Mutations in an antibody Fv against a cupin type-2 domain-containing protein

An arginine stands out in the site on the target, a cupin type-2 domain-containing protein. It projects from a strand and meets both acidic and nonpolar side chains of the starting antibody's heavy chain. Histidines, nonpolar residues and acidic loops make up much of the surrounding surface.

Target sequence: MSDVQTETLADLSGEPHATVFADGPRTVRLSLAAGESLPEHDHPGVDVLLVGLGGHLTVELDGEPHDLRDGDVLRVAGEHRIEPRAREDSTALVVLAPREGDDA

Starting design: VH: QVQLVQSGAEVKKPGASVKVSCKASGYTFKDYAINWVRQAPGQGLEWMGEIDLWLGRTYYDEKFQGRVTMTRDTSISTAYMELSRLRSDDTAVYYCARGPDIFPISLDYWGQGTTVTVSS VL: DIQMTQSPSFLSASVGDRVTITCRASQSHSSYLAWYQQKPEKAPKRLIYKTSTLDSGVPSRFSGSGSGTEFTLTISSLQPEDFATYYCQQSHSNKYTFGQGTKLEIK

In silico complex, binder last:
């Protein structure tokens, strides 16, 4: 089936992120060691979904902290400034979902 | 092998525009972003902007806002940078460079550079 | 905006010397600092990312360290091919910022 794709996250390489799916939607595995943080950034025009897979991230959204642990799910409009910080060795799935048009 | 191959040198008069191309090979083009960095003779590196190749979304340094346009054609794995209303101090080598599209961090592969000379 | 200041701007050294280049950021932020080497008339080449991680194929005589606002690139035993200009770089708010560069020349 050409429209079915599977990936095993443990087999992927790349830091701080590894591409899981290039689109449909854009999906990456984020890995940060304890004490690391990504530079502040945004993603206008998409919704950002973060799924905690292990450890503990504090995701600052416009400077406001939101904790993400194993099994937690956070969704935010991409226009917010996002700064993930790892409080311990942490892994998360990040999904970038383009918004549908108003008439879609 | 990851390669970024840029278009050839350009000589322009003040007031004109230049469009530089950057053709990528050896990787999945739309998984990354392309950044444009210029270097005036004897000077350091100056970041101009980034285009994400998945959605075509751009971020421009404020110095170039209103004069720079970055585009891409995913069907031929090529990014473009157009700089308008050229001035003599736009004389520089213009580089394209690959970076991550999700979390801008650093630039792992660079094109060979395109020399743009602006003179009357 | 983050400003990146390198020191020294110019360094003259002999083959075999240990050299250190310092990069200071105007604000403390992420652990993600990169170092680039640029030889005359060549494109820059990334040597180090994430402060201390060597890119593939980079000789082990290169090392990076630092945190907060102060970062260093060290070449433990300078070789003739290390004559180049070196740049540090960080990103913030979707912008890339380079240091002013350090030109390393052979004595």
């Amino acid at each position: 089936m050409s429209d079915v794709q599977t990936e095993t996250l443990a087999d992927l390489s790349g830091e701080p992120h590894a591409t899981v799916f290039a689109d449909g939607p854009r999906t990456v595995r984020l890995s940060l060691a304890a004490g690391e943080s990504l530079p502040e950034h945004d993603h206008p025009g998409v919704d950002v979904l973060l799924v905690g897979l292990g450890g503990h991230l504090t995701v600052e959204l416009d400077g406001e902290p939101h904790d993400l642990r194993d099994g937690d799910v956070l969704r935010v409009a991409g226009e917010h400034r996002i700064e993930p910080r790892a409080r311990e060795d942490s892994t998360a799935l990040v999904v970038l979902a383009p918004r549908e048009g108003d008439d879609a | 092998q990851v390669q970024l191959v840029q278009s050839g040198a350009e000589v322009k008069k003040p007031g004109a525009s230049v469009k530089v191309s950057c053709k990528a090979s050896g990787y999945t083009f739309k998984d990354y972003a392309i950044n444009w960095v210029r270097q005036a003779p004897g000077q350091g590196l100056e970041w101009m902007g980034e285009i994400d190749l998945w959605l075509g979304r751009t971020y421009y340094d404020e110095k170039f806002q209103g004069r720079v346009t970055m585009t891409r054609d995913t069907s031929i794995s090529t990014a473009y940078m157009e700089l308008s209303r050229l001035r003599s101090d736009d004389t520089a080598v213009y580089y394209c460079a690959r970076g991550p599209d999700i979390f801008p961090i650093s630039l792992d592969y660079w094109g060979q550079g395109t020399t743009v000379t602006v003179s009357s | 905006d983050i400003q990146m200041t390198q020191s020294p701007s110019f360094l003259s050294a002999s083959v075999g010397d240990r050299v250190t280049i310092t990069c200071r950021a105007s604000q403390s932020h992420s652990s993600y600092l990169a170092w680039y080497q640029q030889k005359p008339e060549k494109a820059p080449k990334r040597l180090i990312y994430k402060t201390s991680t060597l890119d593939s194929g980079v000789p082990s005589r290169f090392s990076g360290s630092g945190s907060g606002t102060e970062f260093t690139l060290t070449i433990s035993s300078l070789q003739p091919e290390d004559f180049a200009t070196y740049y540090c770089q960080q990103s913030h708010s979707n912008k890339y910022t380079f240091g002013q560069g350090t030109k390393l020349e052979i004595k």

All structures and binding effects described here come from computation rather than measurement. Numbering is sequential along each chain and follows no antibody scheme.

Step 1 changes I to V at heavy-chain position 102, in CDR-H3, and predicted engagement improves over the starting design. Valine gives up isoleucine's contact with target R26 but still rests against H17, V28 and L96, while its backbone gains hydrogen bonds to target H17, H41 and H43. The shorter side chain may let the loop settle nearer these histidines. The mutation is kept.

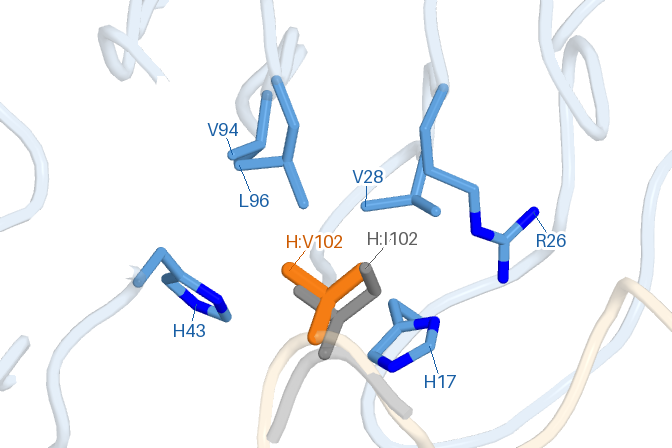
I to V at heavy-chain position 102, with the old side chain gray, the new one orange, and target residues including H17, R26, V28 and L96 blue. Each close-up shows one of several predicted models, with close polar atoms joined by dashes; the text follows the consensus of the predictions, so the two can differ.

Step 2 changes F to V at neighbouring heavy-chain position 103, and predicted binding goes up again. Both residues touch target H17, L38 and H41. Valine adds target P39 but loses the ring's reach to L30, P84 and V94, along with a backbone hydrogen bond to H17. Elsewhere, heavy-chain L55 comes to rest on target P98. A compact residue may seat the loop better despite its shorter reach. This mutation is also kept.

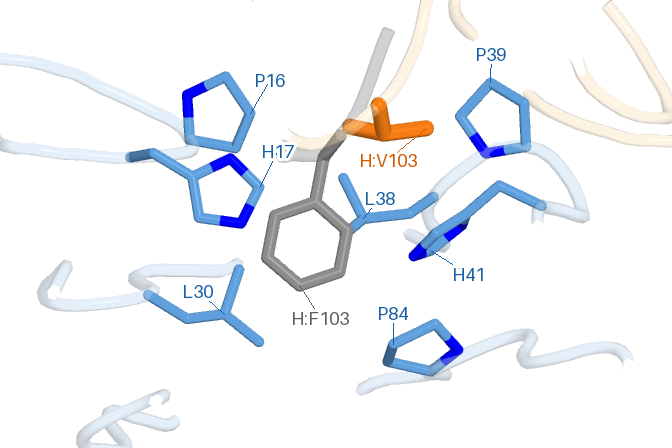
F to V at heavy-chain position 103, with target H17, L30, L38, P39 and H41.

Step 3, S to R at light-chain position 93 in CDR-L3, is predicted to be on par with the best design so far. The backbone hydrogen bond with target E40 persists, and serine's side-chain bond to it becomes a salt bridge. Arginine also lies against target R81, whose like charge may cancel the benefit. Serine stays.

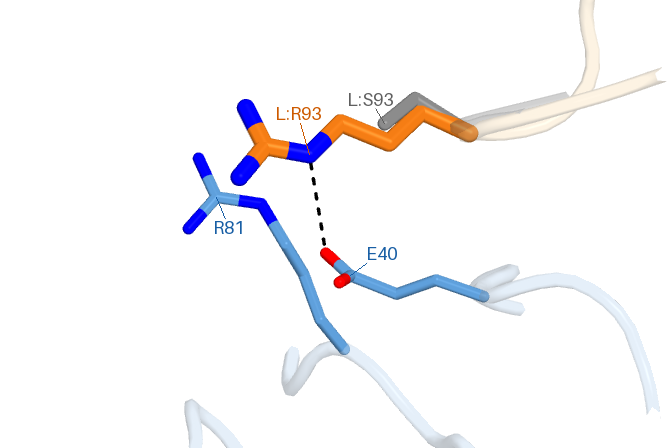
S to R at light-chain position 93, with target E40 and R81.

With R to Y at heavy-chain position 57 in step 4, the modelled antibody appears to bind about as tightly. This CDR-H2 residue trades a hydrogen bond to the backbone of target P44 for packing on that proline, while heavy-chain Y59 loses its own contact there. The exchange seems even, and the mutation is not kept.

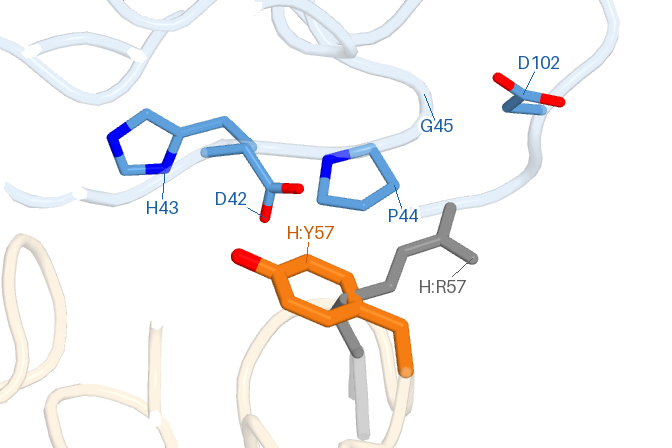
R to Y at heavy-chain position 57, with target D42, H43 and P44.

Step 5 combines W to I at heavy-chain position 54, V to Q at heavy-chain position 103 and S to H at light-chain position 30, and predicted engagement is greatly reduced. Isoleucine touches target A22 and R26 but loses tryptophan's hold on L96 and P98, and the salt bridge from heavy-chain D31 to target R26 disappears. Glutamine adds hydrogen bonds to target H41 and the P39 backbone, and histidine spreads over target S37 to P39. Lost nonpolar packing is a plausible cause, though no single mutation can be blamed. All are dropped.

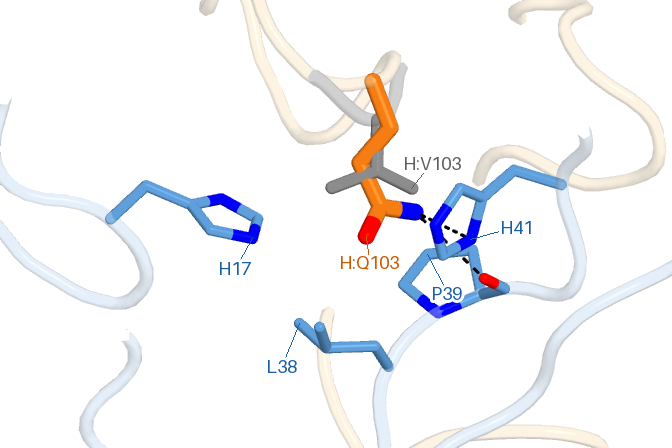
V to Q at heavy-chain position 103, with target H17, L38, P39 and H41.

Step 6 changes S to R at light-chain position 30, in CDR-L1, and predicted binding stays put. Serine's contact with target P39 gives way to packing on S37 and R85 and salt bridges with E60 and E83. Repulsion from target R85 and the cost of stripping water from charges may offset these bridges. Serine is retained.

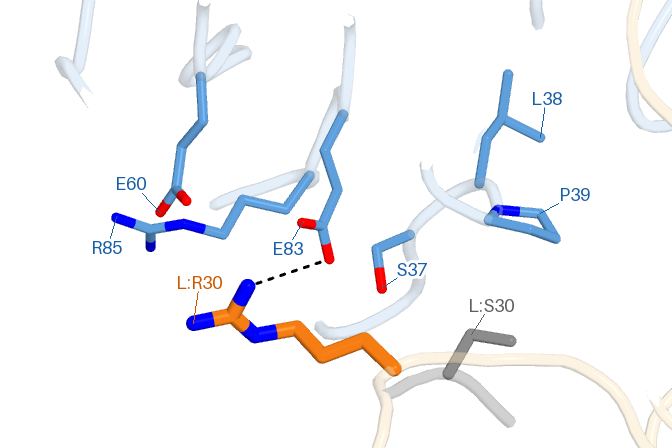
S to R at light-chain position 30, with target S37, P39, E60, E83 and R85.

Step 7, V to Y at heavy-chain position 103, gives a much poorer predicted binder. Tyrosine leaves target P39, reaches P16 and L30, and hydrogen-bonds to H17. These contacts alone do not explain the loss, but a bulky ring with a polar tip may be costly to accommodate here. Valine stays.

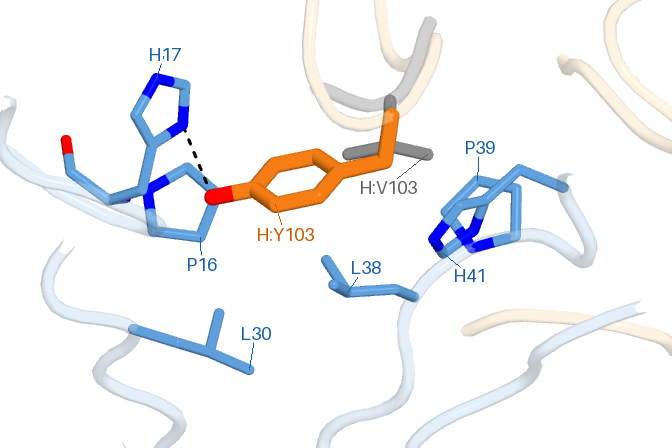
V to Y at heavy-chain position 103, with target P16, H17, L30 and P39.

With K to Y at light-chain position 50 in step 8, the modelled antibody appears to bind less tightly. The CDR-L2 lysine forms a salt bridge with target E36, whereas tyrosine lies against target E15 and P16 and hydrogen-bonds to the E15 backbone. These neutral contacts apparently do not replace the charge pair, and lysine remains.

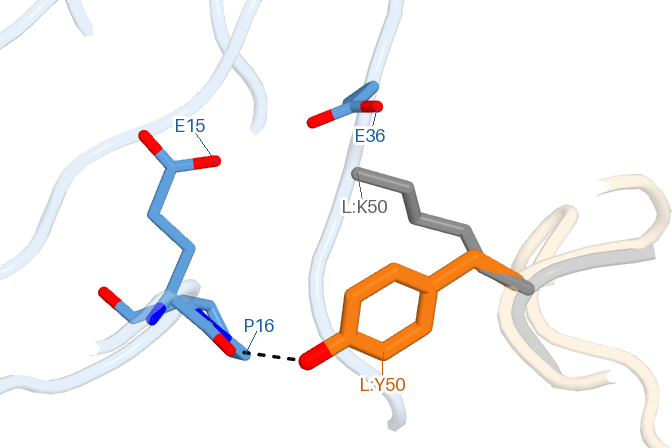
K to Y at light-chain position 50, with target E15, P16 and E36.

Step 9 changes S to V at light-chain position 30, leaving predicted engagement comparable to the best design so far. Valine finds no lasting partner, but light-chain S31 takes over the contact with target P39, which may explain the tolerance. The mutation is set aside.

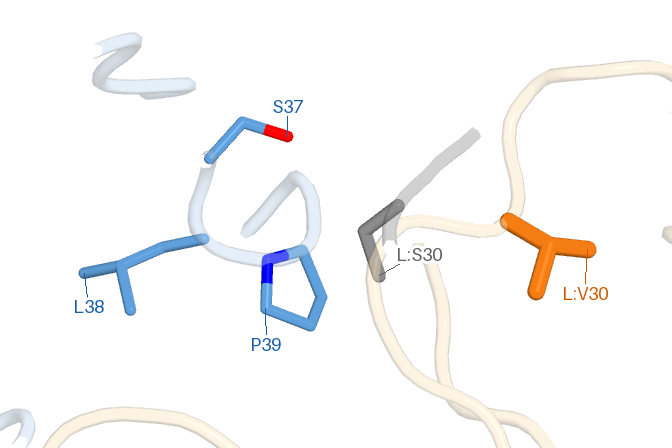
S to V at light-chain position 30, with target S37, L38 and P39.

Step 10 makes the heavy-chain mutations W to L at position 54, Y to H at position 59 and V to L at position 103, and predicted binding goes down. Heavy-chain L54 meets target D23 instead of R26, L96 and P98. Histidine only grazes target D42 and P44, losing tyrosine's hydrogen bonds to D42, and heavy-chain L103 lacks valine's contact with target H17. Any of these losses could contribute, and none of the mutations is kept.

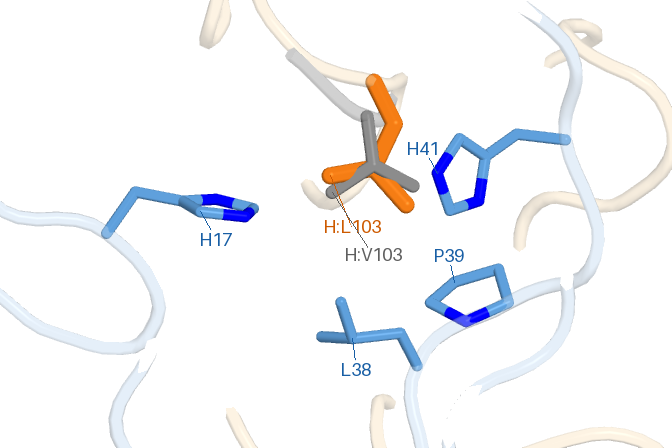
V to L at heavy-chain position 103, with target H17, L38, P39 and H41.

Step 11, S to L at light-chain position 93, is expected to match the best design so far. Leucine replaces the side-chain hydrogen bond to target E40 with packing on E40 and R81. The backbone bond with target E40 survives, as it does with arginine, and may be what matters here. Serine stays.

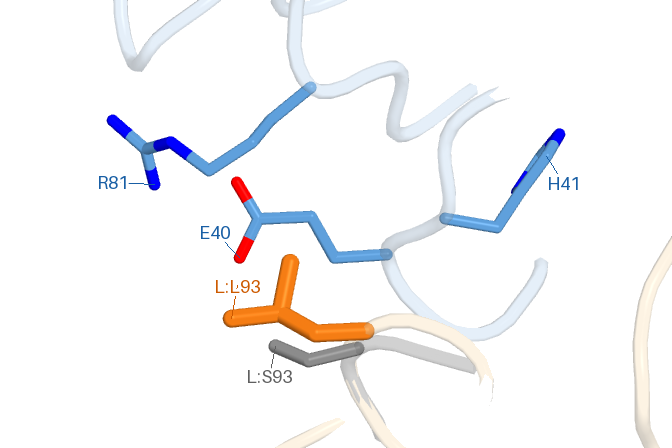
S to L at light-chain position 93, with target E40, H41 and R81.

With V to L at heavy-chain position 103 alone in step 12, the modelled antibody appears to bind less tightly. Leucine touches target H17, L38, P39 and H41 just as valine does, but heavy-chain V102 loses its backbone hydrogen bond to target H43. Even a modestly longer, differently branched side chain may shift the loop. Valine is retained.

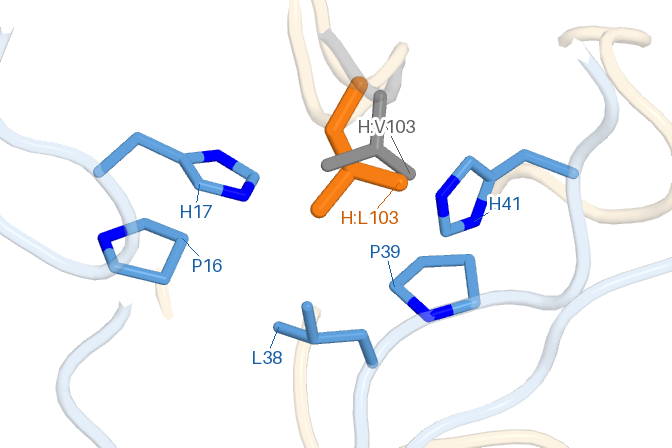
V to L at heavy-chain position 103, with target P16, H17, L38, P39 and H41.

Step 13 changes S to M at light-chain position 91, in CDR-L3, and predicted engagement is reduced. Serine only brushes target P39, whereas methionine packs against it. The contacts offer no clear reason for the decline, and the mutation is dropped.

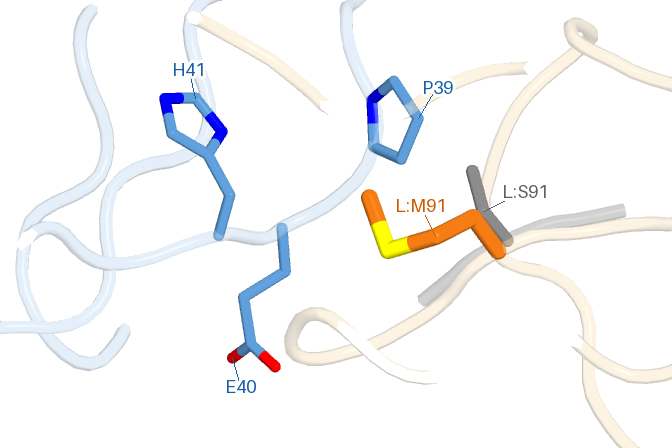
S to M at light-chain position 91, with target P39, E40 and H41.

Step 14 makes the heavy-chain mutations K to Y at position 30, L to A at position 55 and V to W at position 103, and predicted binding falls sharply. Tyrosine lies against target A22 and D23 without lysine's salt bridge to D23. Alanine loses target P98, as does heavy-chain W54. The new tryptophan leaves target P39 and H41 for I82, P84 and V94. The result fits a penalty for bulk at heavy-chain position 103 but does not isolate it. All are discarded.

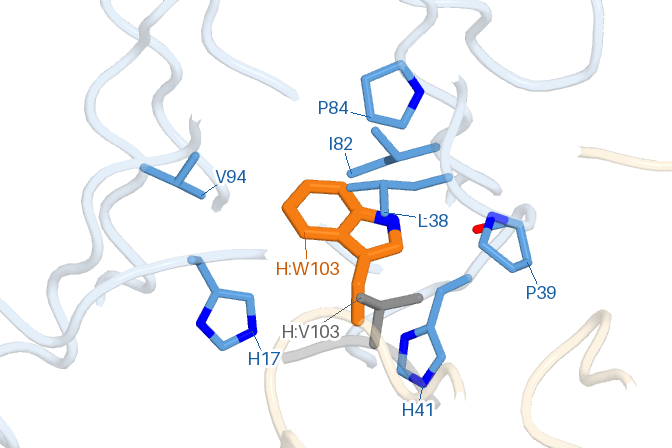
V to W at heavy-chain position 103, with target H17, L38, I82, P84 and V94.

Step 15 combines the heavy-chain mutations D to I at position 52, R to Y at position 57 and I to L at position 105, giving a better predicted binder than the best design so far. Leucine keeps the contact with target P16 and adds P39, while tyrosine swaps a hydrogen bond for packing on target P44. Proline rings generally suit such nonpolar and aromatic partners. Neither residue at heavy-chain position 52 touches the target consistently, so any effect there is probably indirect. Tyrosine alone is neutral in step 4, which points to the other mutations or to the combination. All are kept.

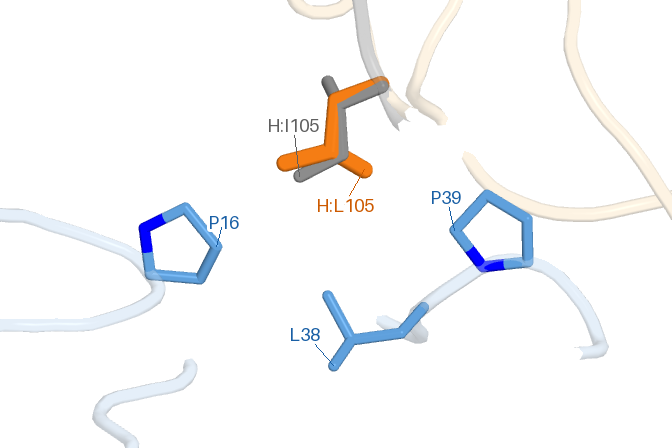
I to L at heavy-chain position 105, with target P16, L38 and P39.

With S to H at light-chain position 93 in step 16, the modelled antibody appears to bind about as tightly. Histidine preserves the backbone bond with target E40 and adds packing and a hydrogen bond to target R81, without evident benefit. Serine stays.

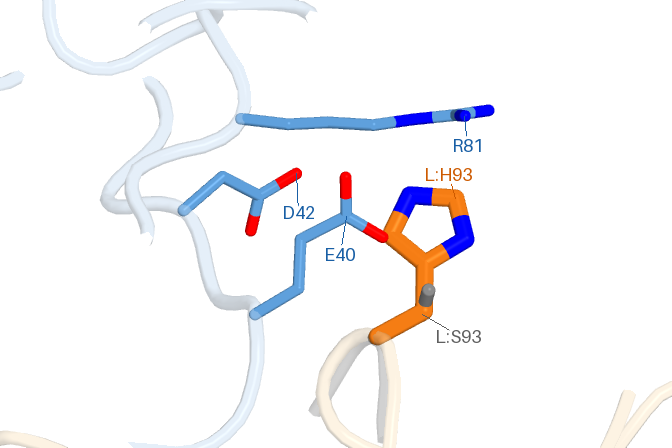
S to H at light-chain position 93, with target E40, D42 and R81.

The best design overall comes from step 15. It has a confidently modelled interface and is predicted to bind far better than the start. Its new residues are heavy-chain I52, Y57, V102, V103 and L105, and its light chain is unchanged.

Final design: VH: QVQLVQSGAEVKKPGASVKVSCKASGYTFKDYAINWVRQAPGQGLEWMGEIILWLGYTYYDEKFQGRVTMTRDTSISTAYMELSRLRSDDTAVYYCARGPDVVPLSLDYWGQGTTVTVSS VL: DIQMTQSPSFLSASVGDRVTITCRASQSHSSYLAWYQQKPEKAPKRLIYKTSTLDSGVPSRFSGSGSGTEFTLTISSLQPEDFATYYCQQSHSNKYTFGQGTKLEIK

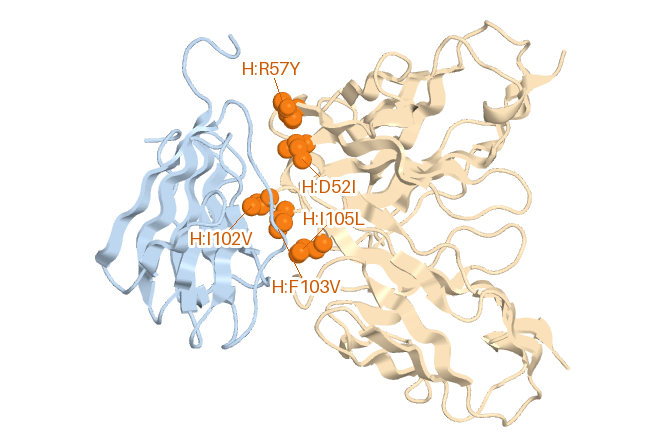
The final complex, with the target pale blue, the antibody pale orange and side chains that differ from the start as orange spheres.

Against this target, the predictions favor compact, beta-branched nonpolar residues in CDR-H3. Valine at heavy-chain position 102 covers target H17, V28 and L96 with its backbone bonded to H43, and valine at heavy-chain position 103 covers target L38, P39 and H41. Heavy-chain I52, Y57 and L105 are favored as a set. Around target R26, the modelled interface uses acidic heavy-chain D31 and D101, neither tested by mutation, and the broad ring of heavy-chain W54. Keeping that tryptophan, heavy-chain Y59 opposite target D42 and heavy-chain K30 opposite target D23 is supported only by combined mutations.

In the light chain, the predictions favor lysine at position 50 opposite target E36 and serine over methionine at position 91. Light-chain positions 30 and 93 accept varied side chains, with the latter always keeping its backbone bond to target E40. New salt bridges beside a like charge bring no predicted gain. The clearest thing to avoid is bulk at heavy-chain position 103, where leucine, phenylalanine and especially tyrosine are each predicted to bind less well than valine.